# Side-chain swaps in a nanobody against UPF0342 protein SSU05_1260

The target is UPF0342 protein SSU05_1260 from Streptococcus suis: MSTNIYDIANELERAIRNLPEYKAVEAVKVSVEGNSEAKEILESYISFQKEIQSKLQAGEIPTEADQKKMLDFNKKVQGNPLLTEYFSKQQQLGTYVADLERIIFKPLNELL

The starting nanobody, numbered sequentially along the chain, is: QVQLVESGGGLVQPGGSLRLSCAASGRIFLSYAINWVRQPPGKGLEWVSGIGFGGLFQTYADSVEGRFTIIRDNDKKMVYLQMTSLKTEDTAVYYCAKGKEMETLDGLDYEGQGTQVTVSS

Folding the sequences together gives this model.
């Protein structure tokens, strides 16, 4: 056997890291981490979203205060050019990965 | 073949709440953006909400922002739409659809029959 499927998988992992889309997310992430306003907004946003997700998974309904806070965060994120770029680049990478996932799982899906 | 199956619709009074579920079958889920779209009676499709890769970035149509919350549970292959403060204008058949993007009807794959939400006194 001259080919090992795990060697191919490791090659794919390296290729993903070299994608322009991957490098774009890396670059924007560094820029966000170097900008105190963007970093603080992003960290608070993620923390709040985890809080809301935990509430919903526990069967709780978001309060009016939660809804206003969510709206306020969405406005802060949309009003920060660095964070909107970060979101955009993340989505572009996700789209590429979705194409790869479809290709990888096609043989298994055909057996269902 | 990923199939998306909607559930959780029903009849509710204005001001009420409902939670819609979108269950994914098959082996592909993690990388798709998942969108909710709706079709009001006698009207075309309109985009409602989307949730992207990893579940951290959510977007909403202006008409539902602040009232609806989308969440994603990749372990269970579920996406939920928690709806609160429902209005009669929210009456529609709701569909979940996978796609590469959010905030658009273009390129969305619909595989379920949708779930009916009726908001009525």

All structures and binding effects described here are computed predictions, and none has been measured.

1. The first round swaps F to Y at position 57 and Q to T at position 58 of the nanobody. F57 rests against target F87, and Q58 hydrogen-bonds to target Q49. The pair is predicted to improve binding, and this design becomes the parent sequence. Y57 stays on F87, while T58 keeps the Q49 bond and engages target Y45 through both backbone and side chain. The shorter threonine may draw this strand closer to the target helix, although the two swaps are not separated here.

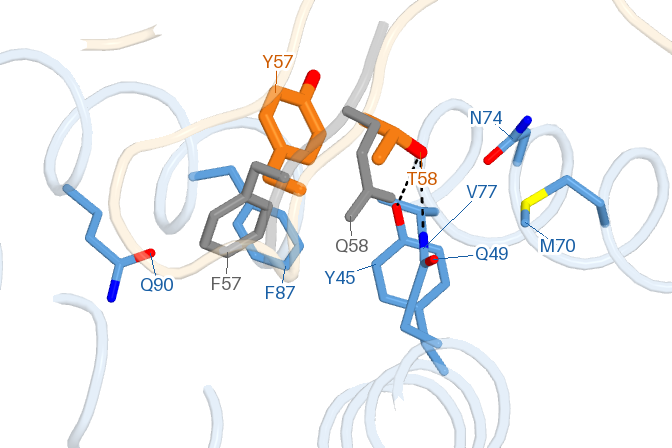
F to Y at position 57 and Q to T at position 58, with old side chains gray, new ones orange and target residues, including Y45, Q49 and F87, blue. In every panel, a dashed line is a polar contact in that particular model; the text counts only contacts that most of the models share.

2. Next come I to N at position 28 and Y to W at position 32. I28 lies against target E101 and F105, and Y32 against target A98. The design ranks worse and is dropped. N28 touches target R102 instead, W32 remains on A98, and binder S31 loses its hydrogen bond to E101. A small polar amide is probably a poor partner for the F105 ring, and the larger indole could also disturb the loop.

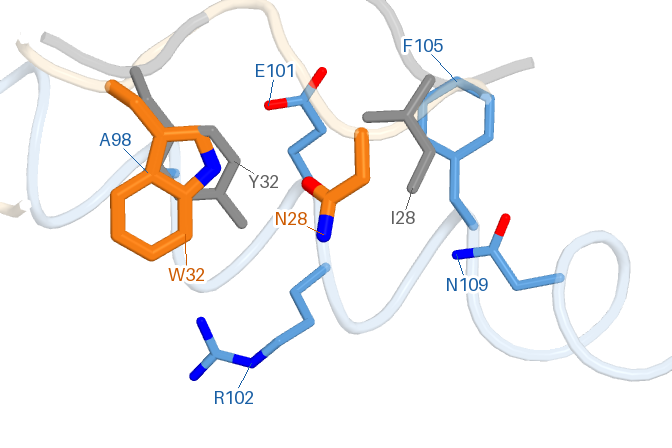
I to N at position 28 and Y to W at position 32, with target A98, E101, R102 and F105.

3. This round tries F to H at position 29, which has no stable target contact, and Y to M at position 57, where the ring meets target F87. The variant comes out behind in the prediction, so the parent sequence stays. It cannot be placed reliably on the target, leaving no contacts to explain the loss.

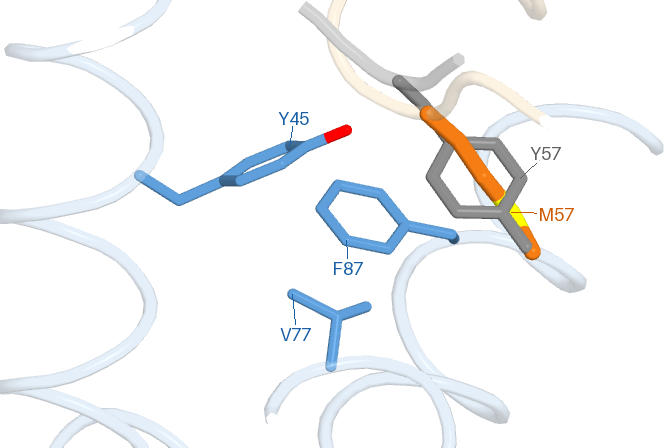
Y to M at position 57, beside target Y45, V77 and F87.

4. The swaps are R to A at position 27 and S to K at position 31. R27 only grazes target F105 and L108, while S31 hydrogen-bonds to target E101. Predicted affinity is essentially unchanged, and neither swap is kept. A27 reaches target N109 and L112, and K31 brushes G94, A98 and E101 without forming a salt bridge. Contacts gained and lost elsewhere may simply cancel.

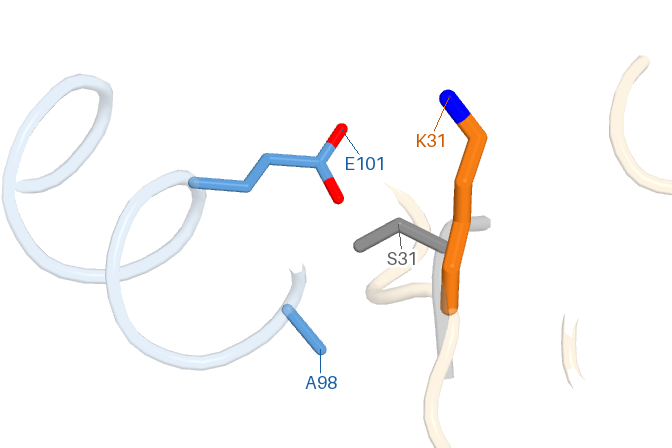
S to K at position 31, near target A98 and E101.

5. A single swap follows, L to Y at position 56. The binder's leucine touches target I46, and its backbone hydrogen-bonds to target Y45 and Q49. The design ranks about level with the parent sequence, which is retained. Y56 preserves these contacts and spreads over target Q49, K50 and Q53, but binder I28 comes away from target E101 and F105. The extra surface covered here may be offset by that loss.

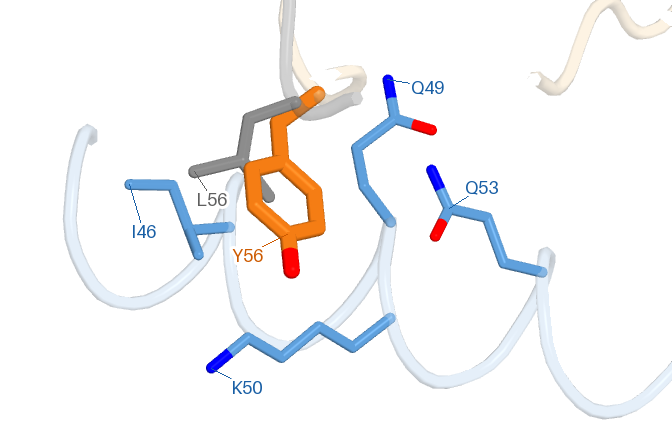
L to Y at position 56, with target I46, Q49, K50 and Q53.

6. R to F at position 27 is paired with I to K at position 28. R27 lightly contacts target F105 and L108, and I28 sits against target E101 and F105. The result is a predicted loss, and both are discarded. No dependable model of the complex emerges, so a clash of charges between the lysine and nearby target R102 is only a guess.

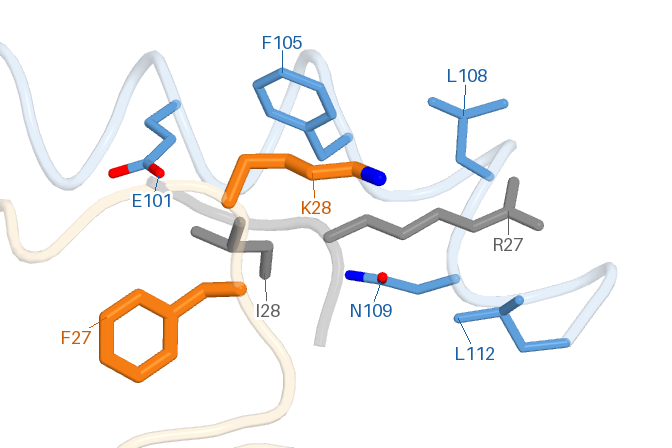
R to F at position 27 and I to K at position 28, with target E101, F105, L108, N109 and L112.

7. Here the only swap is Y to I at position 57, replacing the ring that lies against target F87. Predicted affinity falls sharply, and the tyrosine stays. The variant's placement is too uncertain to read contacts from, but the loss belongs to this position. Hydrophobicity alone seems insufficient, perhaps because a branched aliphatic group cannot supply the ring's broad, flat face.

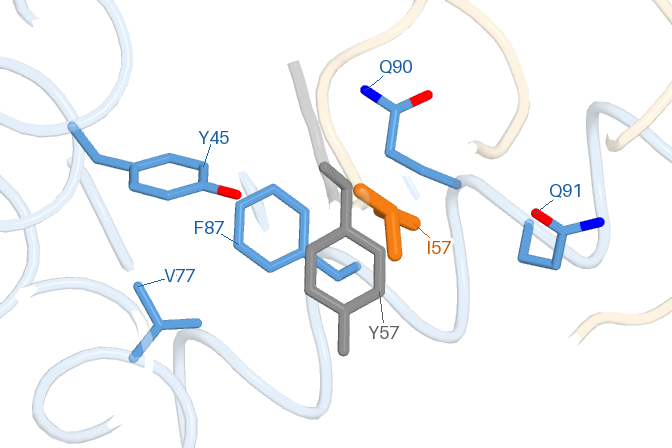
Y to I at position 57, among target Y45, V77, F87, Q90 and Q91.

8. This round makes I to P at position 28 and L to I at position 56. I28 contacts target E101 and F105, while the side chain of binder L56 touches target I46. The design comes out ahead in the prediction and becomes the parent sequence. P28 lies against target E101 and R102. I56 keeps the backbone bonds to target Y45 and Q49 and nestles among Y45, I46, Q49 and F87. Branching nearer the backbone may fit this patch better, and proline may stiffen its loop, but either could account for the gain.

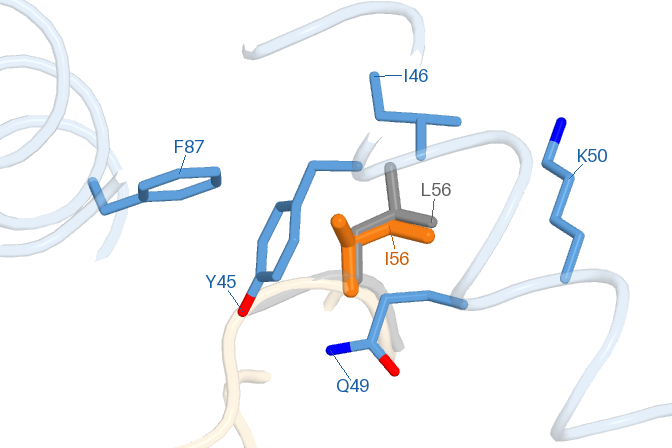
L to I at position 56, with target Y45, I46, Q49, K50 and F87.

9. A to N at position 33 comes with I to L at position 56. A33 just reaches target Q91, and I56 contacts target Y45, I46, Q49 and F87. Together they are predicted to impair binding severely, and neither is carried forward. N33 gains a hydrogen bond to Q91, but the leucine side chain retains only I46. The reduced packing is a plausible cause, though burying a larger polar group at position 33 could also be costly.

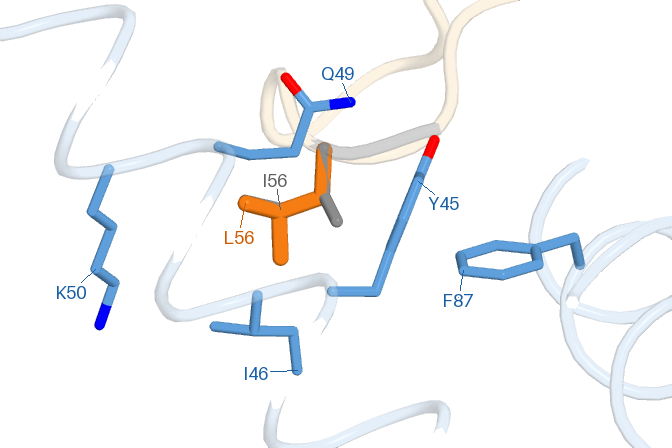
I to L at position 56, with target Y45, I46, Q49, K50 and F87.

10. The swap is Y to N at position 57, whose ring now touches both target V77 and F87. The design ranks far worse and is set aside. N57 still reaches F87 but loses V77, and its neighbours give up backbone hydrogen bonds, I56 to target Q49 and T58 to target Y45. Taken with the isoleucine result, this suggests that a large ring fills the space and helps hold the strand in place.

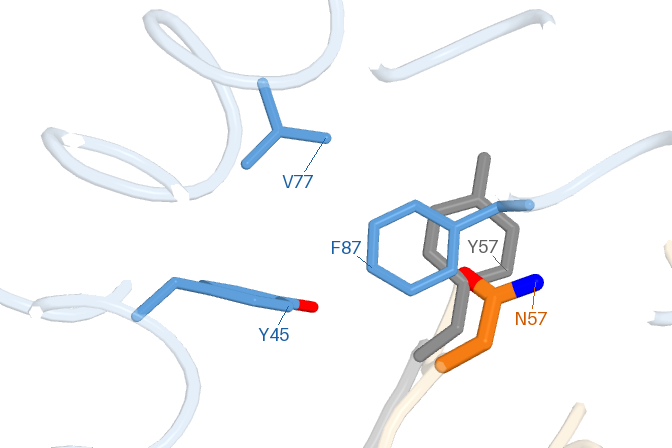
Y to N at position 57, beside target Y45, V77 and F87.

11. Now I to L at position 56 is combined with T to Q at position 58. I56 occupies the patch around target I46 and F87, and T58 hydrogen-bonds to target Y45 and Q49. A large predicted loss follows, leaving the parent sequence in place. With no trustworthy arrangement of the complex, the contacts offer no explanation, although both swaps remove beta-branched residues, which generally favor an extended backbone.

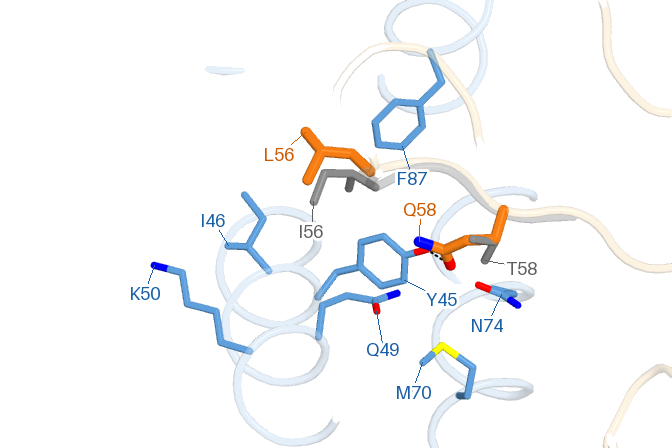
I to L at position 56 and T to Q at position 58, with target Y45, I46, Q49, M70, N74 and F87.

12. This round swaps S to G at position 31 and T to Q at position 58. S31 touches target A98 and hydrogen-bonds to E101, while T58 bonds to target Y45 and Q49. Predicted affinity falls, and the pair is not kept. G31 makes backbone hydrogen bonds to target Q91 and T95, and Q58 retains threonine's partners while adding target M70 and N74. Farther away, binder R19 loses its bonds to the backbone of target L56 and E60, and binder E65 its bond to target N74. These distant losses may outweigh the local gains.

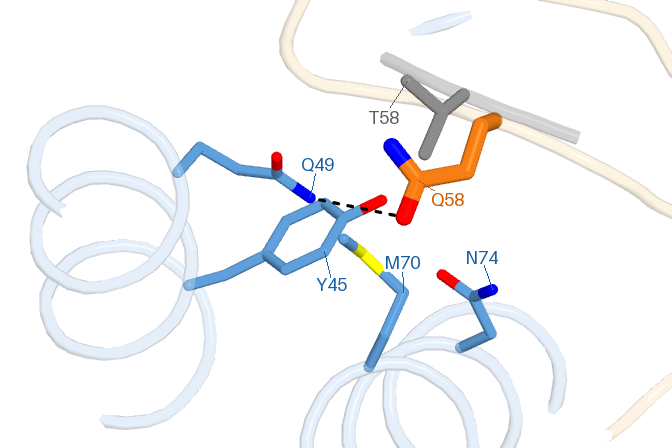
T to Q at position 58, near target Y45, Q49, M70 and N74.

13. Y to D at position 32 accompanies T to Q at position 58. Y32 has no persistent target contact in this parent sequence, and T58 bonds to target Y45 and Q49. The design comes out far behind in the prediction and is dropped. D32 forms a salt bridge with target R102 and Q58 still bonds to Y45 and Q49, but binder I56 loses target I46 and its backbone bond to Q49. The new charge pair apparently cannot compensate for loosening that strand.

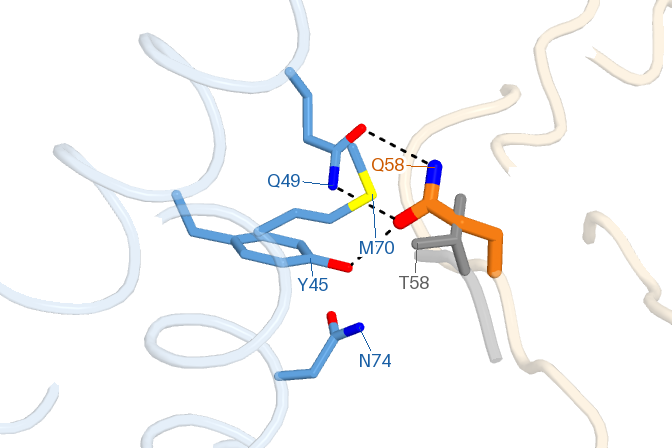
T to Q at position 58, with target Y45, Q49, M70 and N74.

14. S to G at position 31 is now made alone, removing the side chain that meets target A98 and E101. This gives a predicted gain and a new parent sequence. The glycine backbone hydrogen-bonds to target Q91 and to the backbone of T95. Binder Y32 now touches T95 and bonds to target D99, and binder F53 reaches Q91. Without a side chain at 31, the loop can probably settle closer to the helix. The comparison also points to glutamine at 58 as the liability in round 12.

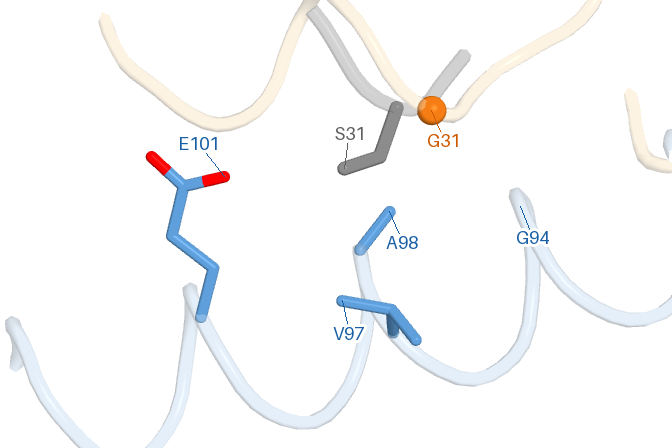
S to G at position 31, with target G94, V97, A98 and E101.

15. The swaps are P to V at position 28 and T to Q at position 59. P28 rests on target A98, E101 and R102, and T59 skims target Q78. The variant ranks worse and is not retained. Both new residues keep the same partners, so their own contacts do not explain the result. Binder R27 does lose a salt bridge to target E101, which could reflect a loop no longer constrained by proline.

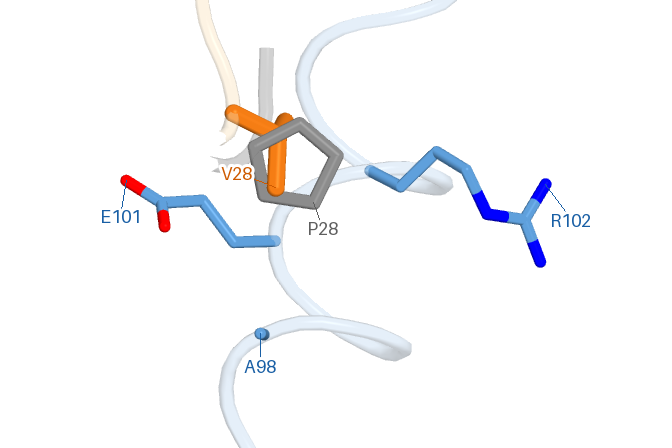
P to V at position 28, against target A98, E101 and R102.

16. P to I at position 28 is tried with Y to F at position 57. P28 contacts target A98, E101 and R102, and Y57 contacts target Y45, V77 and F87. The pair is predicted to impair binding, so the parent sequence stands. Both positions keep their partners, but the salt bridge from binder R27 disappears again, and binder F53 loses its packing against target Q90 and Q91. This fits a role for proline in shaping the loop, though the missing tyrosine hydroxyl may also matter.

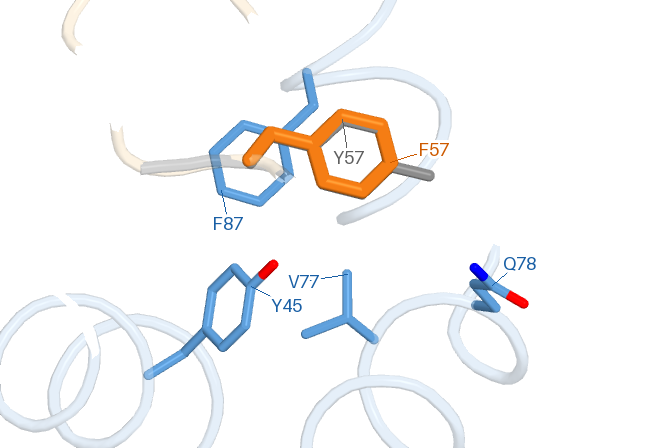
Y to F at position 57, with target Y45, V77, Q78 and F87.

The best design is the one from round 14, which ranks far better than the start in the prediction. It carries I to P at position 28, S to G at position 31, L to I at position 56, F to Y at position 57 and Q to T at position 58.

Its sequence is: QVQLVESGGGLVQPGGSLRLSCAASGRPFLGYAINWVRQPPGKGLEWVSGIGFGGIYTTYADSVEGRFTIIRDNDKKMVYLQMTSLKTEDTAVYYCAKGKEMETLDGLDYEGQGTQVTVSS

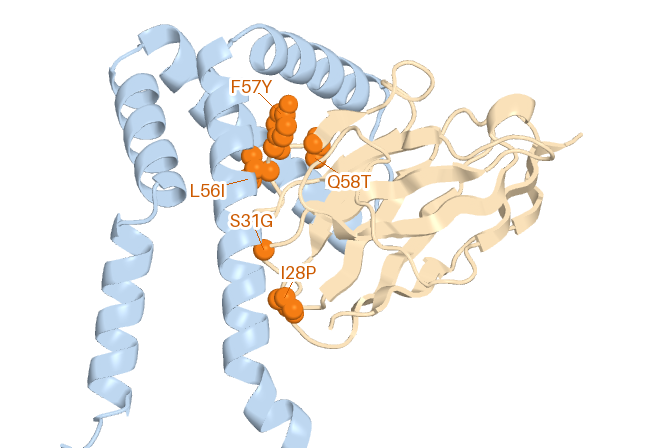
The whole final complex, with the target pale blue, the binder pale orange and the side chains that differ from the start as orange spheres.

Against this target, the predictions favor a closely fitted stretch at binder positions 56 to 58, with its backbone hydrogen-bonded to target Y45 and Q49. They prefer isoleucine at 56 against target Y45, I46 and F87, an aromatic ring at 57 against Y45, V77 and F87, with tyrosine in the best design, and a compact threonine at 58. Along the target helix from Q90 to F105, they favor glycine at 31, which allows backbone bonding and appears to bring binder Y32 to target D99, and probably proline at 28. Binder framework residues, including R19, I71 and Q82 around target L56, complete the modelled interface but are untested by swaps.

The predictions argue against isoleucine or asparagine at 57 and glutamine at 58. Less certainly, because those swaps come in pairs, they also disfavor asparagine or lysine at 28 and a return to leucine at 56. An added hydrogen bond, salt bridge or larger side chain tends to bring no predicted benefit when established contacts loosen elsewhere.